Designing a minibinder for a bacterial prolyl isomerase

The target is a peptidyl-prolyl cis-trans isomerase from a Gammaproteobacteria bacterium.

Target sequence: MDSAYVPGFREEAYAVNDLIARSSDVVVGPGTCIRLHFSILLVDGSEVDSTRGAEPAVFTFGDGSLLPGFENAIAGLREGESAQFEIAARDGFGDCKEVNIQELPIASFAAVGELEPGLVVSFGSPDGELPGVVKAVGKNKAIVDFNHPLAGRALIFDVTILNVRPV

Starting binder sequence: MIDFDIYDKNIDKYLKKMTKEQLIKKLKSLLKSQHWFFIGIKYKIKKIADNKIEELSKEELRKLIKEIFDKFYLIFANQ

Predicted structure:
Amino acid sequence: MDSAYVPGFREEAYAVNDLIARSSDVVVGPGTCIRLHFSILLVDGSEVDSTRGAEPAVFTFGDGSLLPGFENAIAGLREGESAQFEIAARDGFGDCKEVNIQELPIASFAAVGELEPGLVVSFGSPDGELPGVVKAVGKNKAIVDFNHPLAGRALIFDVTILNVRPV
Amino acid sequence: MIDFDIYDKNIDKYLKKMTKEQLIKKLKSLLKSQHWFFIGIKYKIKKIADNKIEELSKEELRKLIKEIFDKFYLIFANQ
């Protein structure tokens, strides 16, 4: 933006206007790097996650930083825009599934110590760590719910776009 | 609904039994999981971990892993 002395390039405001127009015309989408703040809320307004008050999220569209349902919702937003989106459960953390509620031997938890209902545990899986919540503890087995705690929930995705630029 | 003090003691016991190699593997696995990747704390931890994870002390590794689990606990407890 600084080459006002380029031969054949006028110093006039029209070159500056073109650069400003390009910045304001960039929208979130494929081929962009985005800087944003977000909050995730339950439908009753309770905040369950946020970047606000800390470092903003910075990512390239499509790089997996956001789940697809959240990333698709912000497509088309511009720098400086704020919006709220309701994210249906299927587009967020998915529906609750009965197959994710499993019965496991107590021996599987030797490294955890004493089990109680409500305890959060984590198991390895091909896709990384799989969190689970102990629902019940029996004599020889425990029932663990491997659904995400936000599975089955519609959520509010509150976003402020700080910057959008081409990659 | 489990009391925070009981949760806190149990997660501390769990993490203290792990070797440094196990802690590194656990943290890398948590950061790869799509279930944990979106949570805002993960952006903070991923920034720290991407270039330095093997250089962290066992105590630092436990602290980062615990921050992820604490967030999960708080989401569950607020239901």

All structures here, and all verdicts on whether binding rises, falls or holds, are computed rather than measured.

What does Y14N/K71V/F76Y do to the starting design, our first baseline? Binder Tyr14 rests on target Ala111 and Val112, Lys71 forms a salt bridge with target Asp49, and Phe76 touches target Val133. Predicted binding is about the same, so the baseline stays. Valine cannot keep the salt bridge, but Asn14 hydrogen-bonds to the target's Val112 backbone and Tyr76 adds target Val120 and Pro149. Gains and losses may cancel.

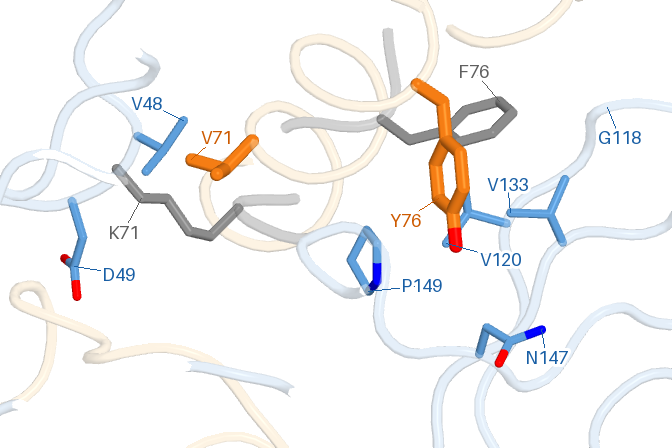
F76Y and K71V near target Val48, Asp49, Val133 and Pro149, with old side chains gray, new ones orange and target residues blue. Dashes in these pictures mark polar contacts in a single prediction; the description keeps to bonds found in a majority of the models.

How does K42V/Y43L/F76R compare? Binder Lys42 has no lasting partner, Tyr43 lies against target Ala57 and Ser65, and Phe76 against target Val133. The variant is computed to be neutral and is not kept. Arg76 retains its neighbor and adds a salt bridge to target Asp145, perhaps offsetting the shorter Leu43, which only grazes target Thr51.

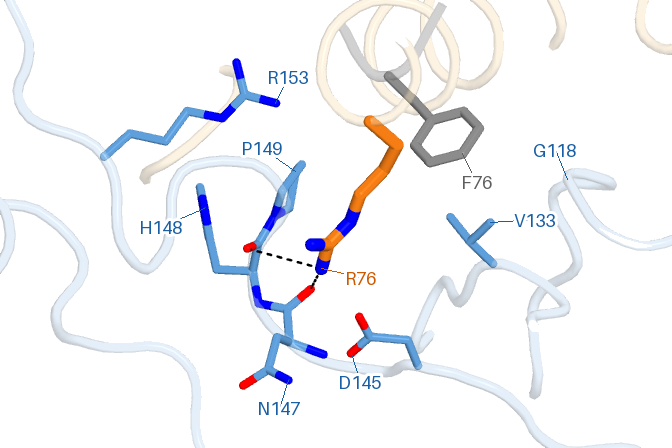
F76R with target Val133, Asp145 and Asn147.

What happens with G40N alone? Binder Gly40 hydrogen-bonds through its backbone to target Asp49. Predicted binding holds level, as does the baseline. Asn40 keeps that bond and adds one to the backbone of target Ser50, so there appears to be room for a side chain but little reward.

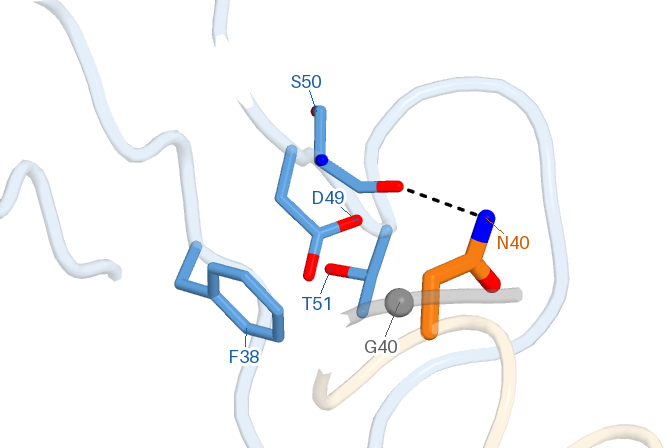
G40N beside target Asp49 and Ser50.

What about Y14F, which removes the hydroxyl from the binder ring lying on target Ala111 and Val112? The change is computed to make no real difference and is set aside. Phe14 merely brushes target Ala111, suggesting that the original contact contributes little.

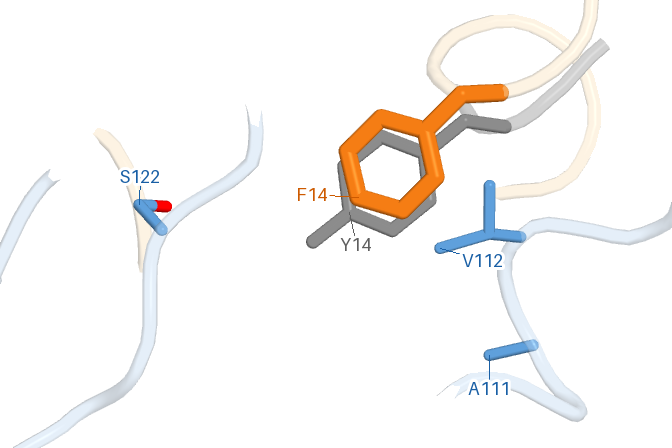
Y14F near target Ala111 and Val112.

How does K26A/H35F/K71R fare? Binder Lys26 and Lys71 form salt bridges with target Glu129 and Asp49, respectively, while His35 touches target Leu130 and bonds through its backbone to target His148. The variant is predicted to bind about as well, leaving the baseline in place. Arg71 preserves its salt bridge, Phe35 leans on target His148, and Ala26 touches target Glu129 without a charge. That lost pairing may be dispensable or compensated.

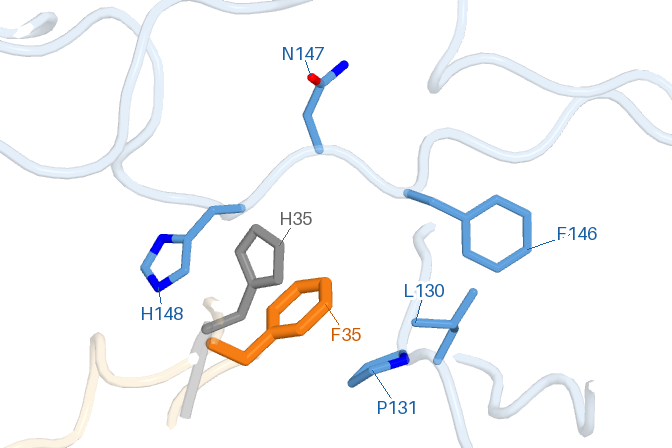
H35F among target Leu130, Pro131 and His148.

What follows from K26Y/S33N/I39A? Binder Lys26 pairs with target Glu129, Ser33 contacts target Gly128 and Glu129, and Ile39 skims target Asp49. Predicted binding is again unchanged, and nothing is carried forward. The binder shifts, with Tyr26 hydrogen-bonding to target Ser122 and Ala39 meeting target Phe38. Several contacts with target Glu129 disappear, possibly canceling these gains.

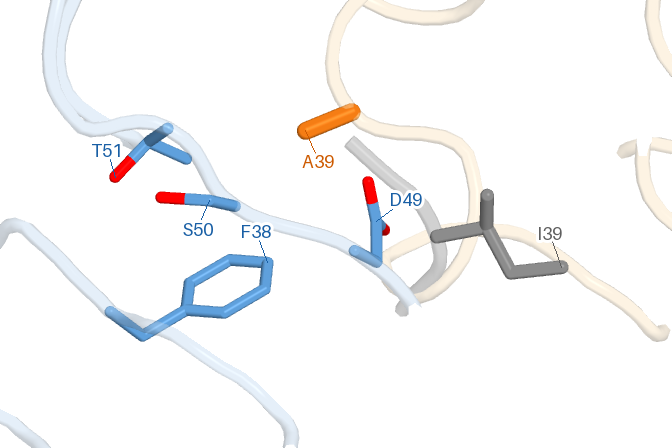
I39A near target Phe38 and Asp49, with the old binder laid onto the new pose.

What does F4P/Y7S/I11V do near the binder's N-terminus? None of Phe4, Tyr7 and Ile11 holds a steady contact with the target. This variant is predicted to bind better and becomes the baseline. Pro4 nestles among target Ser108, Phe109, Val112 and Phe123, Ser7 touches target Leu119, and Val11 stays unengaged. Binder Asp3 and Asp5 gain backbone hydrogen bonds to target Gly124 and Ser122. Smaller side chains and a rigid proline may let the loop lie along the target's strand, though no one change can be credited.

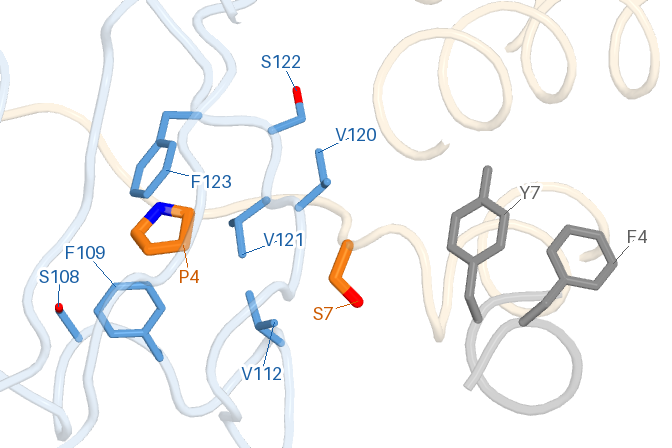
F4P and Y7S with target Phe109, Val112, Ser122 and Phe123, the old binder laid onto the new pose.

Where does D3I/D5T/I41L lead? Binder Asp3 and Asp5 make those backbone bonds, with Asp5 close to the like charge of target Glu129, and Ile41 grazes target Asp49. The result is computed to be neutral, so the baseline stands. Both bonds survive, Leu41 stays marginal, and Thr5 hydrogen-bonds to target Glu129. Relief of the repulsion may be offset by binder Lys71 losing its salt bridge to target Asp49.

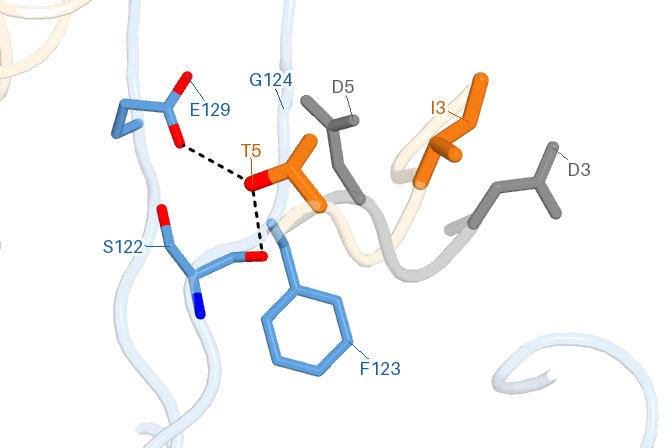
D5T and D3I along target Ser122, Gly124 and Glu129.

What comes of D8V/S33I/Q34I? Binder Asp8 pairs backbones with target Val120, Ser33 hydrogen-bonds to the backbone of target Glu129, and Gln34 has no regular partner. The variant is predicted to bind worse and is dropped. The model cannot place it reliably, so its contacts are unknown. Three branched, nonpolar side chains may suit these loops poorly, but that is conjecture.

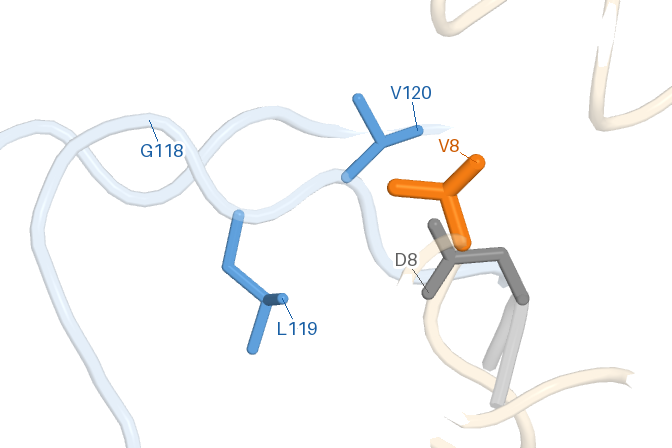
D8V near target Leu119 and Val120.

How do D5T/K26Y/S33N behave together? All three binder positions border target Glu129: Asp5 brings a like charge, Lys26 a salt bridge and Ser33 a hydrogen bond to its backbone. The combination is computed to be strongly favorable and becomes the baseline. Thr5 hydrogen-bonds to target Glu129 and the Ser122 backbone, Tyr26 also bonds to target Ser122, and Asn33 lies against target Glu129 and Leu130. Removing the binder's acid and base together may swap a crowded set of charges for neutral hydrogen bonds. Each change appeared earlier in a neutral variant, so context seems to matter.

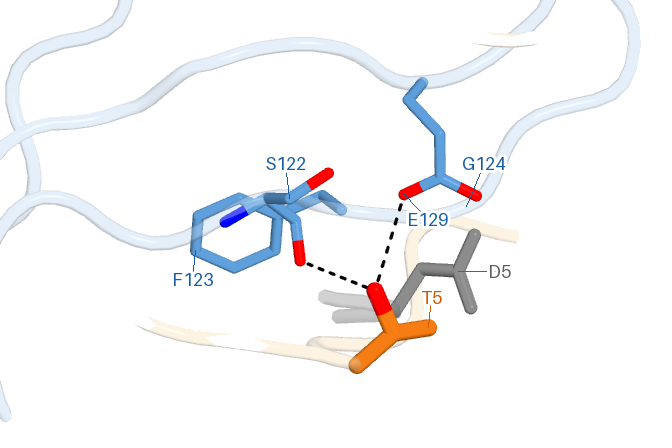
D5T beside target Ser122 and Glu129.

What is the effect of S7F/H35T/F69R? Binder Ser7 touches target Leu119, His35 sits against target Pro131 and His148, and Phe69 against target Ser122. The variant is predicted to bind far worse and is discarded. Phe7 spreads over target Val120 to Ser122, Arg69 pairs with target Glu129, and Thr35 loses the histidine's packing. Binder Ile6 and Asp8 give up their backbone bonds to target Ser122 and Val120. A bulky ring at 7 may disturb the strand pairing, though the other changes could share responsibility.

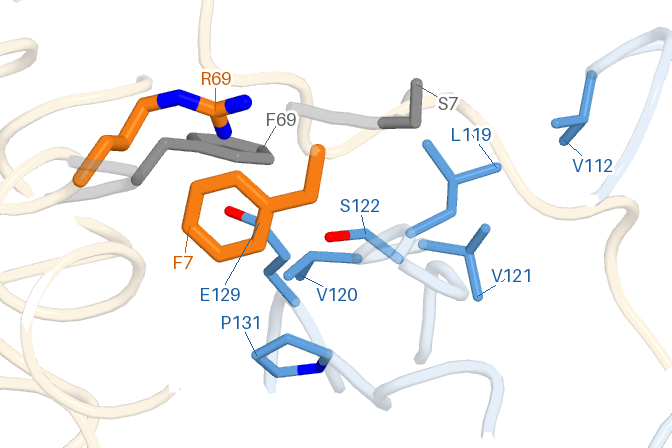
S7F and F69R near target Val120, Ser122, Glu129 and Pro131.

What does P4H do by itself? Binder Pro4 sits against target Ser108, Phe109 and Phe123. The change is computed to be unfavorable, so proline stays. His4 moves over to target Gly124 and Glu129, making hydrogen bonds there. These apparently do not repay leaving a largely nonpolar patch.

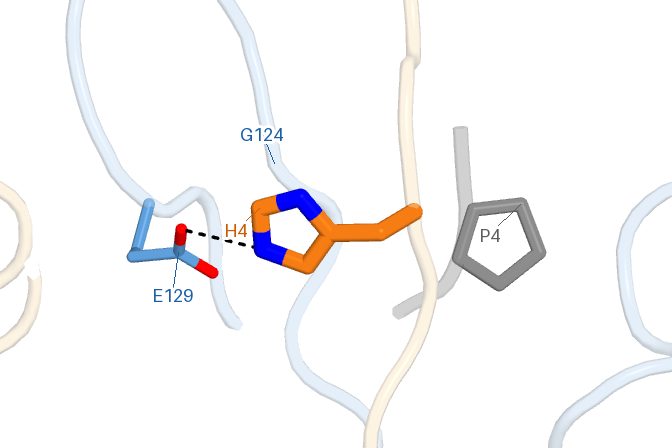
P4H with target Gly124 and Glu129, the old binder laid onto the new pose.

And what of P4W, which replaces the same proline on the same patch? Predicted binding is far worse, and the baseline is retained. Trp4 keeps those partners and adds target Val121, Ser122 and Phe146, while binder Thr5 loses its backbone pairing with target Ser122. More contact is not necessarily better: with Phe, His and Trp all seen here, proline's compact shape and constrained backbone look the best fit.

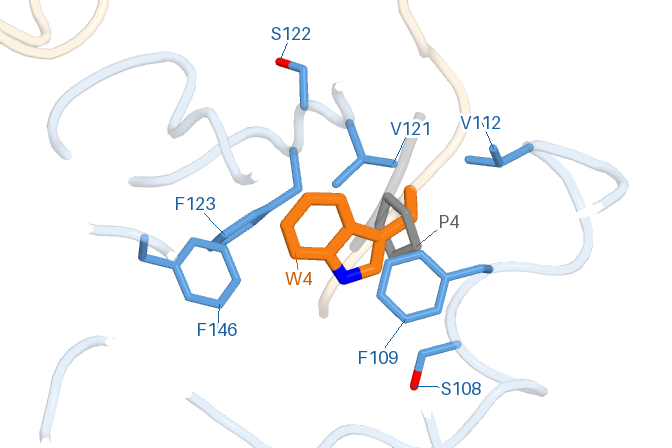
P4W among target Phe109, Val121, Phe123 and Phe146.

How does N10H/Y14E/F38Y turn out? Binder Asn10 and Tyr14 hydrogen-bond to the backbone of target Val112 and Ala111, and binder Phe38 contacts target Asp49, His148, Pro149 and Leu150. The variant is computed to be neutral and is not adopted. His10 hardly reaches the target, Glu14 disengages, and Tyr38 moves to target Val48. The contacts do not readily explain why this costs so little.

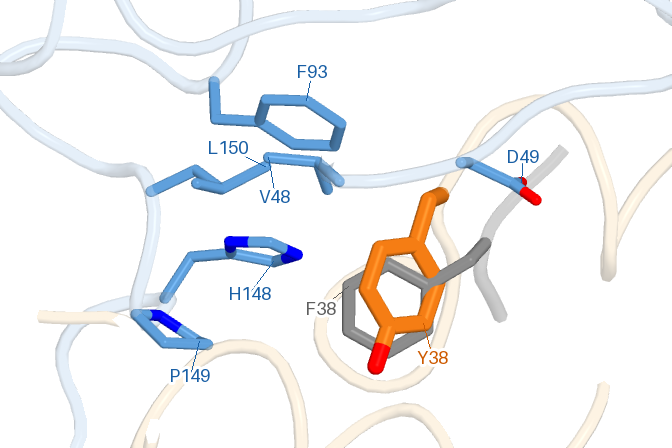
F38Y near target Val48, Asp49, His148 and Leu150.

What if S29G removes a side chain altogether? Binder Ser29 hydrogen-bonds to the backbone of target Glu129, partly through its own backbone. The change is computed to be favorable and joins the baseline. Gly29 keeps the backbone pairing, binder Phe37 gains target Ile40 and Phe93, and binder Gln34 bonds to target His148. Glycine may let the adjoining loop settle closer. Binder Thr5 loses its backbone pairing with target Ser122 here too, so that loss alone is unlikely to explain the results at position 4.

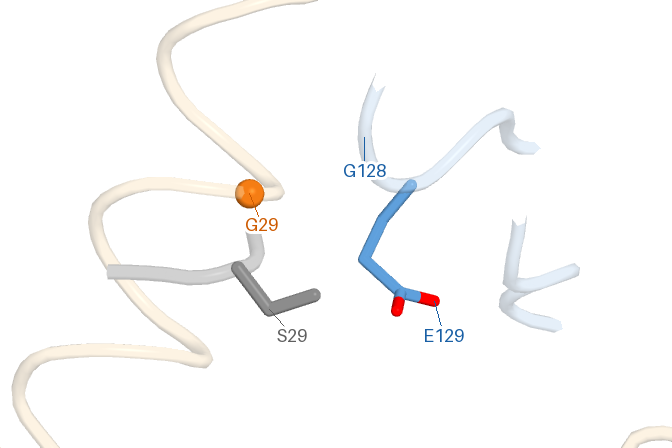
S29G beside target Gly128 and Glu129.

How does D3I/K47Q/I75V compare? Binder Asp3 touches target Ser108, Lys47 forms a salt bridge with target Glu55, and Ile75 meets target Val48, Pro149 and Leu150. The variant is predicted to bind worse and is left behind. Ile3 pairs backbones with target Gly124, Gln47 loses contact, and Val75 keeps the same neighbors with less bulk. The missing salt bridge or looser packing could be responsible.

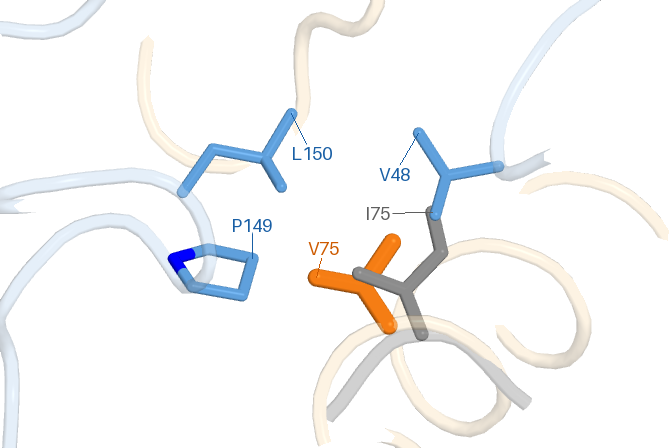
I75V against target Val48, Pro149 and Leu150.

What does D8S do? Binder Asp8 lies against target Val120 and hydrogen-bonds to its backbone. The change is computed to be unfavorable, and aspartate stays. Ser8 makes the same contacts, so they offer no clear explanation. Since the variant with valine here also did worse, the carboxylate may help hold the loop in shape.

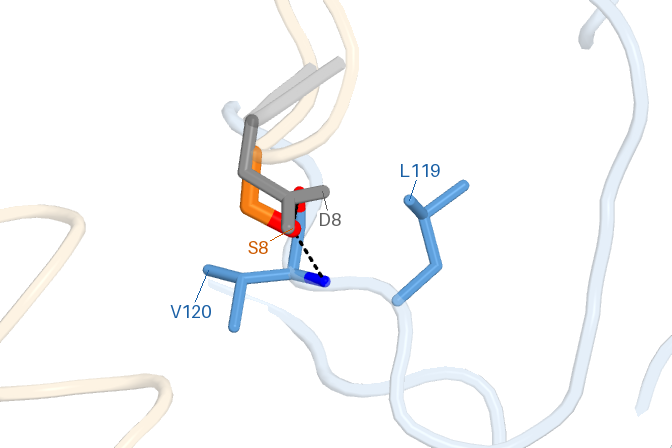
D8S next to target Leu119 and Val120.

What results from I39L/F69M/F72L? Binder Ile39 touches target Phe38, Phe69 grazes target Ser122, and Phe72 covers target Val120, Pro131, Val133 and Pro149. The variant is predicted to bind far worse and is not kept. Leu39 reaches further, to target Ile40, Leu66 and Phe70, but Met69 disengages and Leu72 retains only target Pro131. Losing a broad ring on this nonpolar surface is a plausible cause, although no variant isolates it.

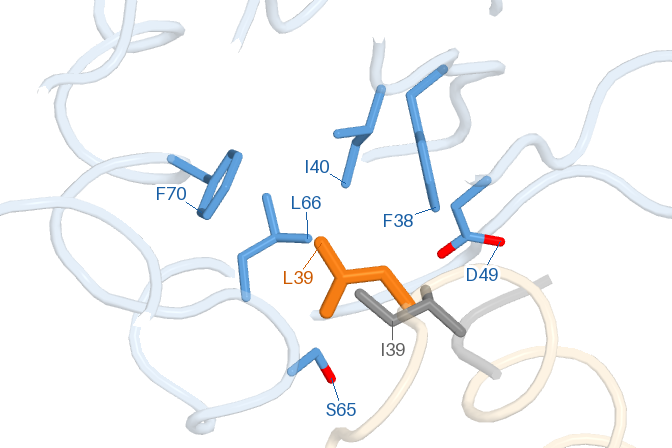
I39L among target Phe38, Ile40, Leu66 and Phe70.

The best design overall carries F4P/D5T/Y7S/I11V/K26Y/S29G/S33N. It is predicted to bind far better than the start, with a confidently modelled interface.

Final binder sequence: MIDPTISDKNVDKYLKKMTKEQLIKYLKGLLKNQHWFFIGIKYKIKKIADNKIEELSKEELRKLIKEIFDKFYLIFANQ

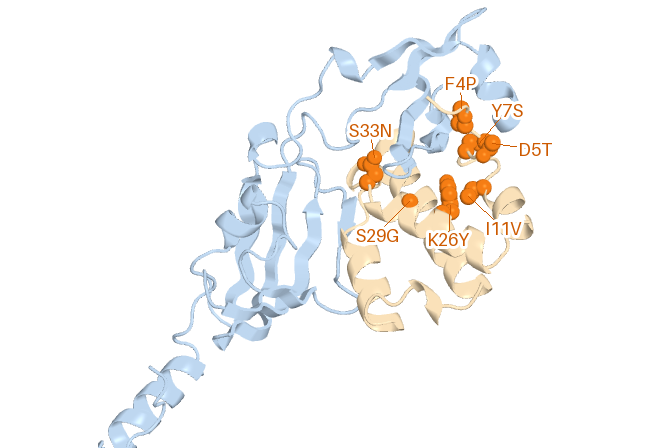
The final complex, with the target pale blue, the binder pale orange and the side chains that differ from the start as orange spheres.

What does this target want from a binder? The predictions favor an N-terminal loop running along target Val120 to Phe123, with backbone hydrogen bonds from binder positions 6 and 8. They prefer proline at 4 against target Phe109 and Phe123, aspartate at 8, and probably a small residue at 7. Around target Glu129 they favor glycine at 29 and the neutral, polar set of Thr5, Tyr26 and Asn33.

The modelled interface also relies on nonpolar packing: binder Trp36 and Phe72 at target Val120 and Pro131, and binder Phe37 and Ile75 at target Val48 and Leu150. Binder Lys47 and Lys71 supply salt bridges to target Glu55 and Asp49, though the latter seems less essential. Binder positions 14, 40 and 76 tolerated the substitutions tried.

The predictions argue against histidine or tryptophan at 4 and serine at 8. On the weaker evidence of grouped changes, they also discourage bulk at 7, an acid at 5, loss of the charge at 47 and shrinking Phe72. Throughout, they seem to reward a close fit of the backbone more than added side-chain contacts.